# Fitting a helical minibinder to a charged sheet

A surface crowded with charges poses a chemical problem: water already suits those groups well, so a binder has to replace each lost interaction with a good one of its own. The site here is such a surface, mostly β-strands with neighbouring loops and helix, on ribosome hibernation promoting factor from Opitutaceae. The 63-residue minibinder meets it with two helices.

Target sequence: MTQSKNPTDPATKLIIRGVHVELTDALRQAVEHKAERLLRHNDYIVRIRIDLEVDKTKDINHKFIAKGHIEIGGPDLIASVSSEDCYKSIDLLVDKLDRLLERRHGLRKDKRNHPHATDLDTALPKT

Starting binder: NKKKKKKIKIMIRFIDYMISYVYEQLTSMDDDDDDDDAYLKKMILIQLLKYLRYQSDYLEALD

Predicted starting complex, target first:
């Protein structure tokens, strides 16, 4: 039932910081919810660090910055995005990190041979 | 000690500034880094980022 002590626990792998942004419970939960997908699909992730920032020197379309740093086997993954809304920046960041993770693995596991994947997705990787 | 805590807060501000700078350097480098010099620079910047984050975490715990 418990066991948040495990290093593989998602709560221990995700570190969130606010820079000039108040890190409310709602904002923290939004990041945790969206980042959970990354952790669920990639057990080899050691740590995800996400920085949320406001840069008042930029125009409104680039004011809210989300920065990501994934520690994983092999070289670390780094991404930064910006937009007019903090929650939008979180979405864009998670999407970009997801793409970087796919690229890291997709060079060897790019199998688009599942045009009709009606089976349980817990099946073995066969071809 | 008020002097010690003030020094810690100043150090945290500088480290956070340096972290932001390193992020901007890393993200401004193109993803097409076939160049050995670009790859080495990227690896060095990533190690610097990890060091800066470790120092920031340590100082935050002292504050």

All structures and binding effects here are computed predictions, not laboratory observations. Each variant is made from the running best and compared with it, and every change is in the binder.

## The two helices against the sheet

What does K50->E do in helix 2, where the lysine forms a salt bridge with target D76?

Result: The change is predicted to be neutral and is not kept. E50 sits near the like charges of target E71 and D76, while binder Y23 loses its packing on target G68 and binder D57 its bridge to target R49. These contacts do not explain the tolerance.

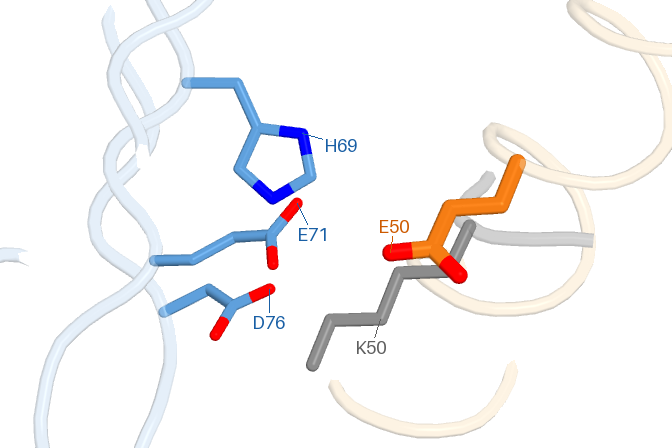
K50->E beside target H69, E71 and D76, with the old side chain gray, the new one orange and target residues blue. Only one of the repeated predictions is pictured each time, with dashes for its possible hydrogen bonds; some don't hold up in repeat predictions, and the text doesn't count them.

What follows from T27->L in helix 1, where the threonine rests on target A79 and S80?

Result: The modelled interface holds level, and T27 stays. Leucine keeps both contacts and also reaches target I78, so there seems to be room for it but little reward.

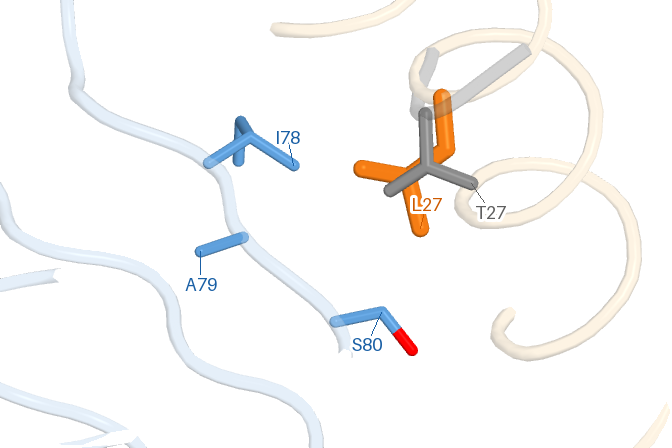
T27->L with target I78, A79 and S80.

How does D16->I + I19->F fare in helix 1? D16 pairs with target R17, and I19 only grazes target R17 and D51.

Result: The pair is predicted to be deleterious, and the binder has no reliable placement. Putting greasy side chains against charged groups may be costly, though neither change is tested alone.

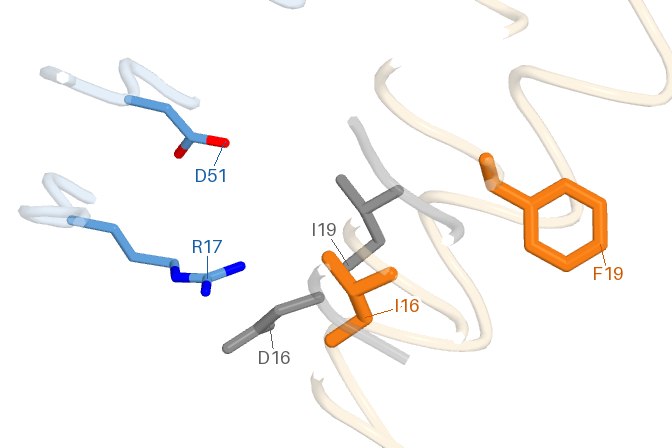
D16->I + I19->F overlaid on the earlier pose, near target R17 and D51.

What about D16->Q + L49->N, which alters the partner of target R17 and a helix 2 leucine lying on target H69?

Result: The modelled interface deteriorates, leaving the pose uncertain. Asparagine offers less nonpolar surface to a histidine ring, which is one possible cause; the glutamine could also contribute.

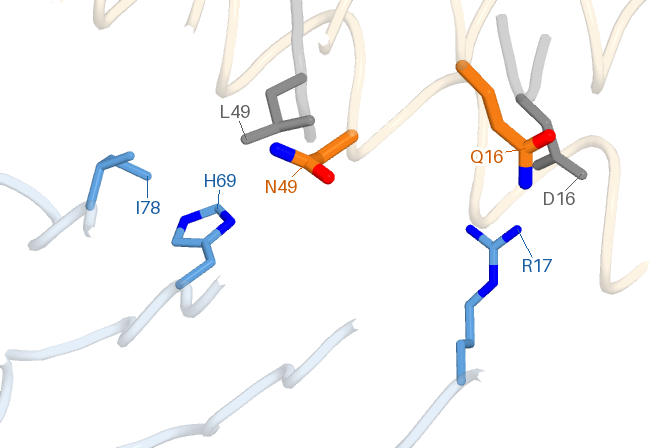
D16->Q + L49->N overlaid on the earlier pose, with target R17, H69 and I78.

How does the binder respond to L26->Y + S56->N? L26 in helix 1 leans on target I78, and S56 in helix 2 brushes target R17.

Result: The prediction is deleterious, with no dependable pose. Both replacements are larger, so crowding is plausible at either position.

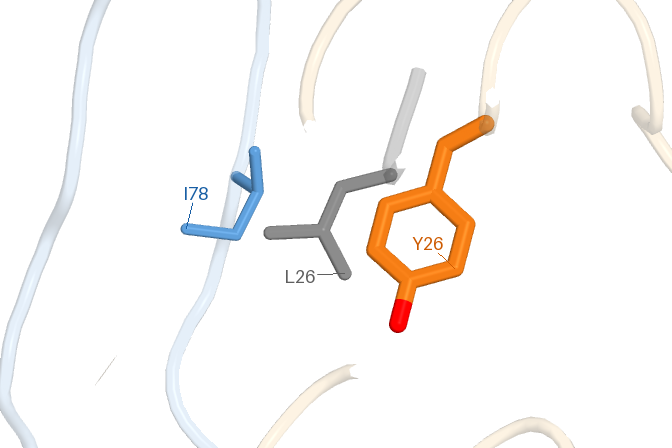
L26->Y overlaid on the earlier pose, beside target I78.

What happens to helix 2 with K50->M + R53->K + S56->G? K50 bridges to target D76, and S56 skims target R17. R53 bridges to target D51 and packs on target R49, close to the positive charges of that residue and target R17.

Result: The modelled interface deteriorates, and no clear binding arrangement emerges. Glycine may loosen the helix, but the three effects cannot be separated.

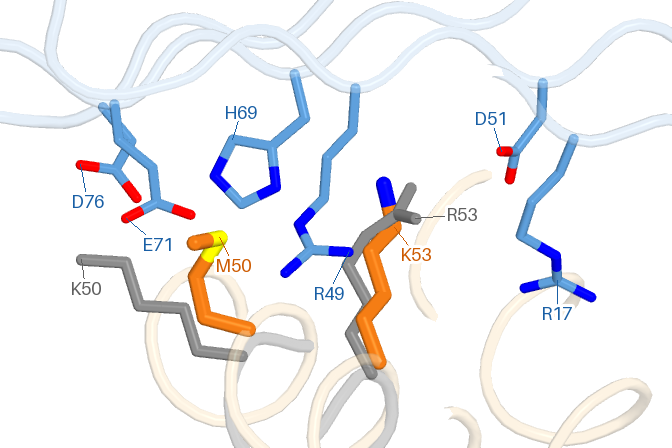
K50->M and R53->K overlaid on the earlier pose, among target R17, R49, D51, H69, E71 and D76.

What comes of Y23->Q + T27->H in helix 1? The tyrosine covers target K67, G68 and I78, and the threonine meets target A79 and S80.

Result: This variant is predicted to be deleterious and cannot be placed with confidence. Glycine leaves a flat spot on a strand that an aromatic ring can cover, and glutamine probably fills it poorly. The histidine's share is unknown.

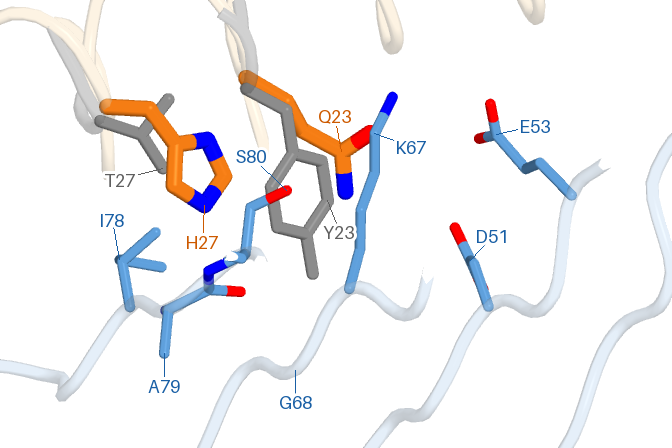
Y23->Q + T27->H overlaid on the earlier pose, with target K67, G68, I78, A79 and S80.

What is the effect of I46->L + L49->K, at helix 2 residues that pack on target D76 and H69, respectively?

Result: The modelled interface deteriorates, and its geometry is unresolved. Leucine branches differently from isoleucine, and lysine brings charge to a packing position; either could spoil the fit.

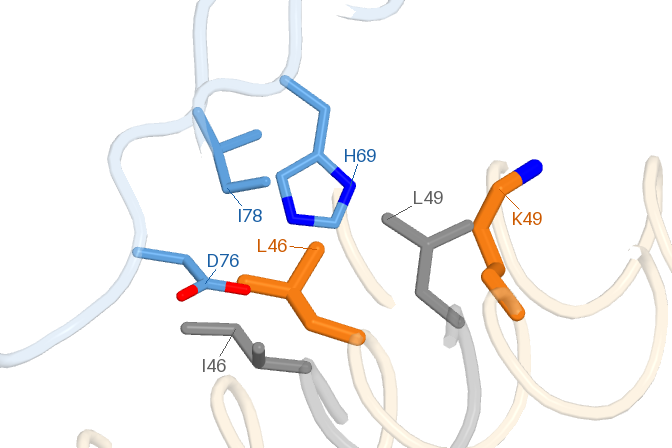
I46->L + L49->K overlaid on the earlier pose, near target H69, D76 and I78.

How does Y23->W + T27->N + D31->L fare? Y23 and T27 lie across target K67, G68 and I78 to S80, while D31, in the binder's loop, pairs with target R103.

Result: Together they are predicted to be deleterious, with no trustworthy pose. Tryptophan may be too bulky for the tyrosine's place, although the other changes cloud that inference.

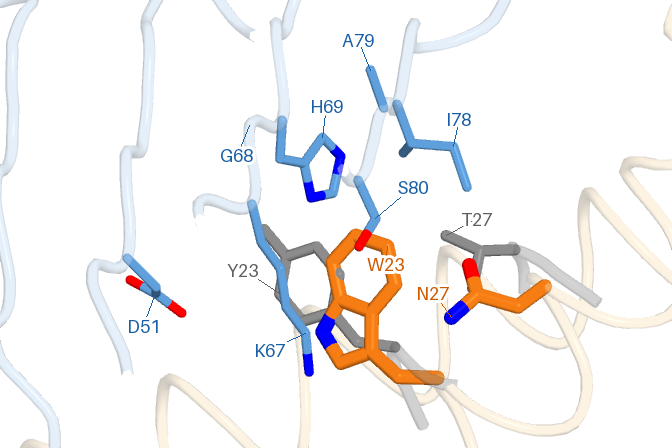
Y23->W and T27->N with target K67, G68, H69, I78, A79 and S80.

## The acidic edge and the central strands

What does K3->L + K50->R do? K3, early in helix 1, has no lasting target contact, and K50 bridges to target D76.

Result: The modelled interface improves greatly, and this variant becomes the running best. R50 keeps the bridge, L3 stays off the target, and binder T27 no longer packs on target S80. Arginine's broad guanidinium group may suit the acidic edge, or leucine may steady the helix. The contacts do not settle which matters.

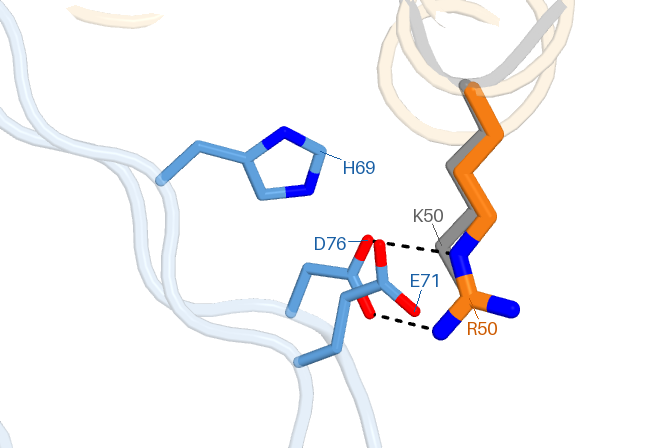
K50->R with target H69, E71 and D76, the earlier binder overlaid on the variant's pose.

What follows from Y23->M + S56->E? Y23 now packs on target K67, G68, I78 and A79 and hydrogen-bonds to the G68 backbone, while S56 hardly reaches target R17.

Result: The pair is predicted to be strongly deleterious. M23 retains only target K67 and I78, while E56 gains packing and a salt bridge with target R17. Losing the ring and its hydroxyl probably outweighs the new bridge, though the glutamate may carry its own cost.

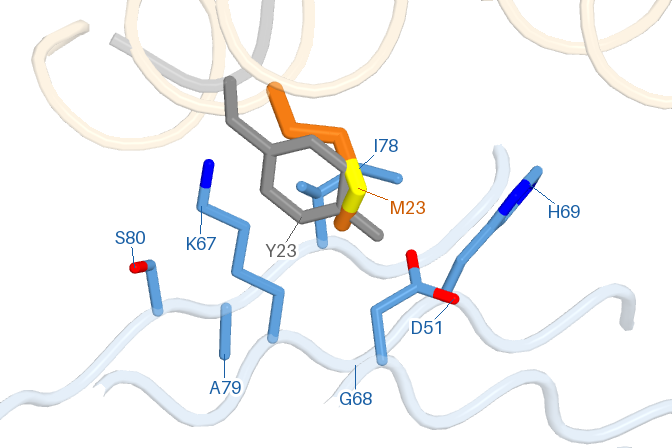
Y23->M with target K67, G68, I78 and A79.

What about T27->D + D57->S? T27 lightly touches target A79 and S80, and D57 in helix 2 bridges to target R49.

Result: The modelled interface deteriorates sharply. D27 only grazes target K96 and S57 only grazes target R49, although binder R53 gains packing and a hydrogen bond with target H69. The lost bridge or the new charge at position 27 could be responsible.

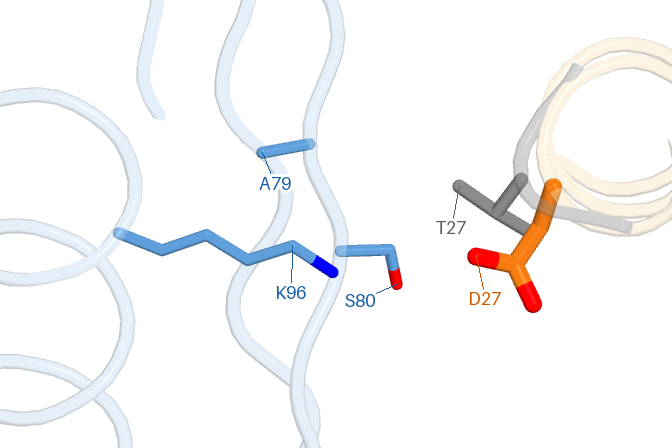
T27->D near target A79, S80 and K96.

How does the binder respond to I46->V, where the isoleucine packs on target D76?

Result: This single change is predicted to be strongly deleterious. Valine still packs on target D76, so the contacts do not explain the size of the loss. With one carbon fewer, it may fit less snugly against the target loop.

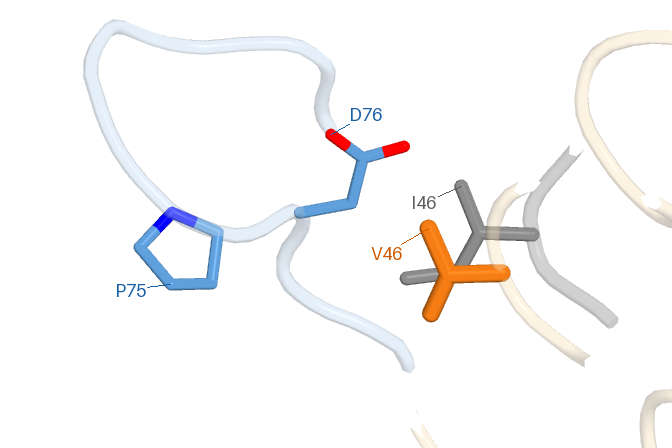
I46->V beside target P75 and D76.

## The basic patch and its surroundings

What does R53->E do? The arginine bridges to target D51 and packs on target R49, near the like charges of target R17 and R49.

Result: The reversal is predicted to be beneficial and joins the running best. E53 bridges to target R49, hydrogen-bonds to target H69 and packs on both. Replacing repulsion with attraction apparently outweighs losing the bridge to target D51, along with binder Y23's hydrogen bond to target G68 and packing on target A79.

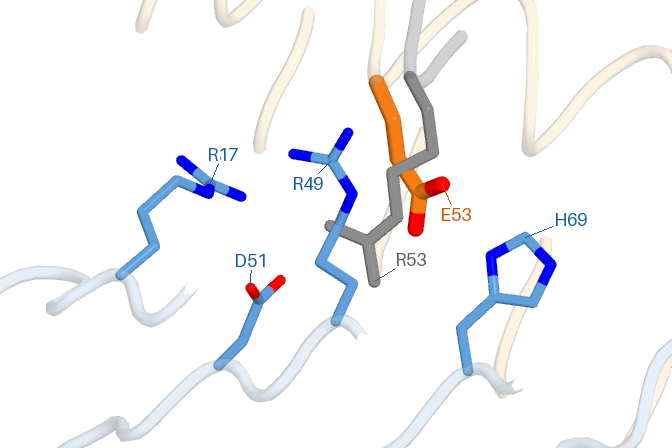
R53->E among target R17, R49, D51 and H69.

What comes of D31->P, at a loop residue that now has no stable target contact?

Result: The predicted effect is neutral, and the change is not adopted here. Proline makes no lasting contact either, and the loop presumably accommodates its rigid backbone.

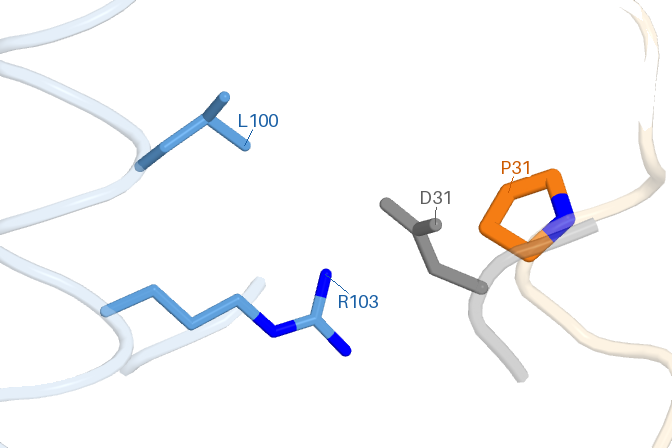
D31->P near target L100 and R103.

What happens with L49->I, where the leucine lies against target H69?

Result: The modelled interface deteriorates. I49 only brushes target H69 and I78, although binder Y23 regains packing on target A79. The two side chains are isomers, so shape is the likely issue: branching next to the backbone puts less bulk against the histidine.

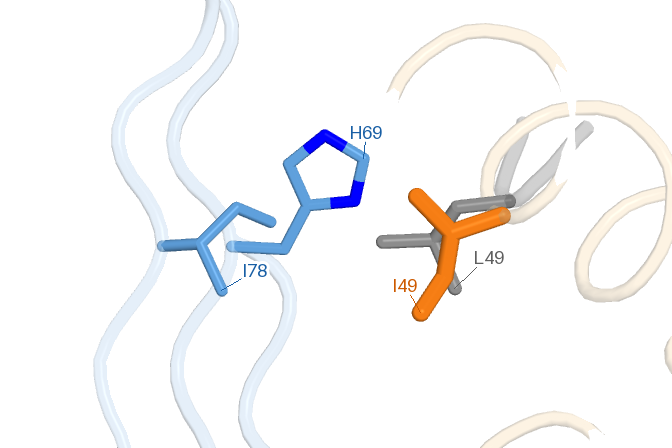
L49->I with target H69 and I78.

How does R13->E + D16->N + D31->P fare? R13 in helix 1 and D31 lack steady target contacts, while D16 bridges to target R17 and packs on target V19.

Result: The modelled interface improves, and the running best takes all three changes. E13 packs on target H20 and hydrogen-bonds to it. N16 hydrogen-bonds to target R17 and still packs on V19, while P31 just skims target R103. Since proline alone is neutral, the gain probably comes from helix 1, perhaps through the new histidine contact.

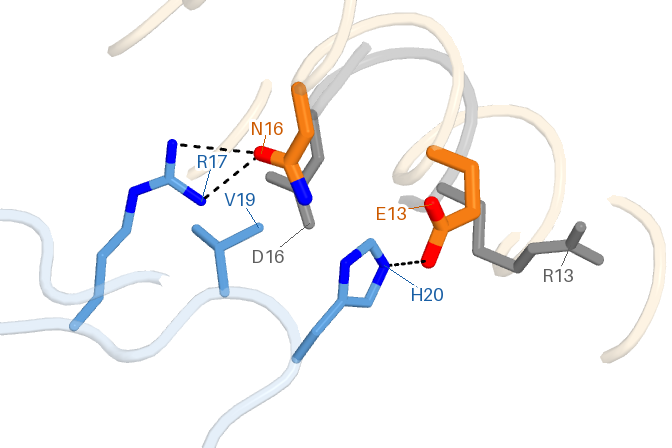
R13->E and D16->N with target R17, V19 and H20.

What is the effect of Y23->N + D34->Y? Y23 covers target K67, G68 and I78, and D34 in the loop has no persistent target contact.

Result: The pair is predicted to be highly deleterious, with no reliable pose. Asparagine is probably too small and polar to replace the ring, though a disturbed loop cannot be excluded.

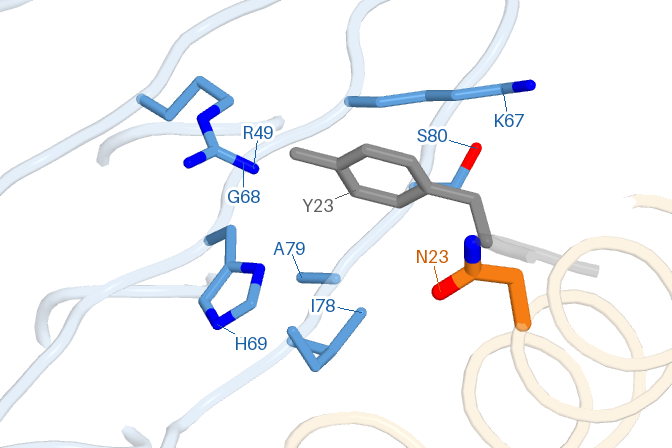
Y23->N with target K67, G68, H69 and I78.

What does L49->T do in place of the leucine packed on target H69?

Result: The modelled interface deteriorates severely, and the binder's placement becomes uncertain. Threonine branches like isoleucine but is shorter and more polar, which fits a need for leucine's nonpolar reach.

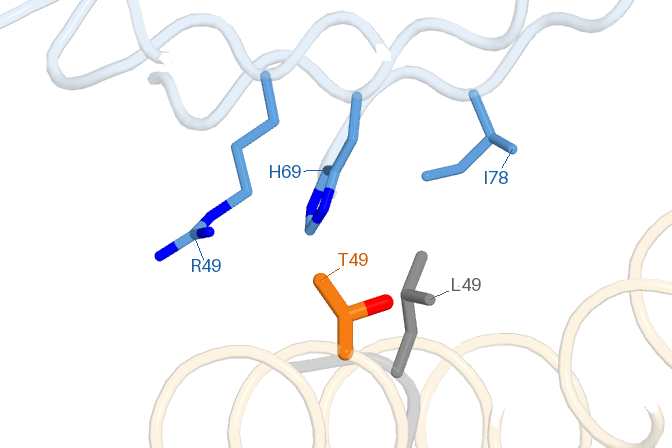
L49->T overlaid on the earlier pose, near target R49, H69 and I78.

## What this target asks of a binder

The overall best carries K3->L + R13->E + D16->N + D31->P + K50->R + R53->E. Its modelled interface is confident and greatly improved over the start.

Final binder: NKLKKKKIKIMIEFINYMISYVYEQLTSMDPDDDDDDAYLKKMILIQLLRYLEYQSDYLEALD

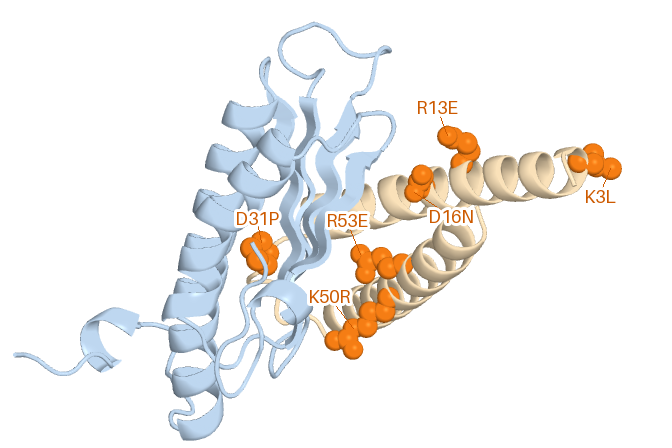
The final complex, with the target pale blue, the binder pale orange and the changed side chains as orange spheres.

The predictions favor a closely fitted core: binder Y23 over target K67, G68 and I78, binder I46 against target P75 and D76, and binder L49 on target H69. Single changes support positions 46 and 49, whereas Y23 is only ever replaced alongside other residues. Binder L26, T27 and M43 add packing on target I78, A79 and P75, respectively.

Around that core, the predictions favor acidic and polar groups facing the target's basic residues. Binder E53 and D57 pair with target R49, and binder E60, N16 and S56 engage target R17. Binder E13 meets target H20, and binder S20 hydrogen-bonds to target K67. At the acidic edge, binder R50 bridges to target D76, although its separate contribution is unknown.

The predictions argue against shortening I46, placing β-branched or polar residues at binder position 49, giving up the tyrosine at position 23, or facing target R49 with a positive charge at binder position 53.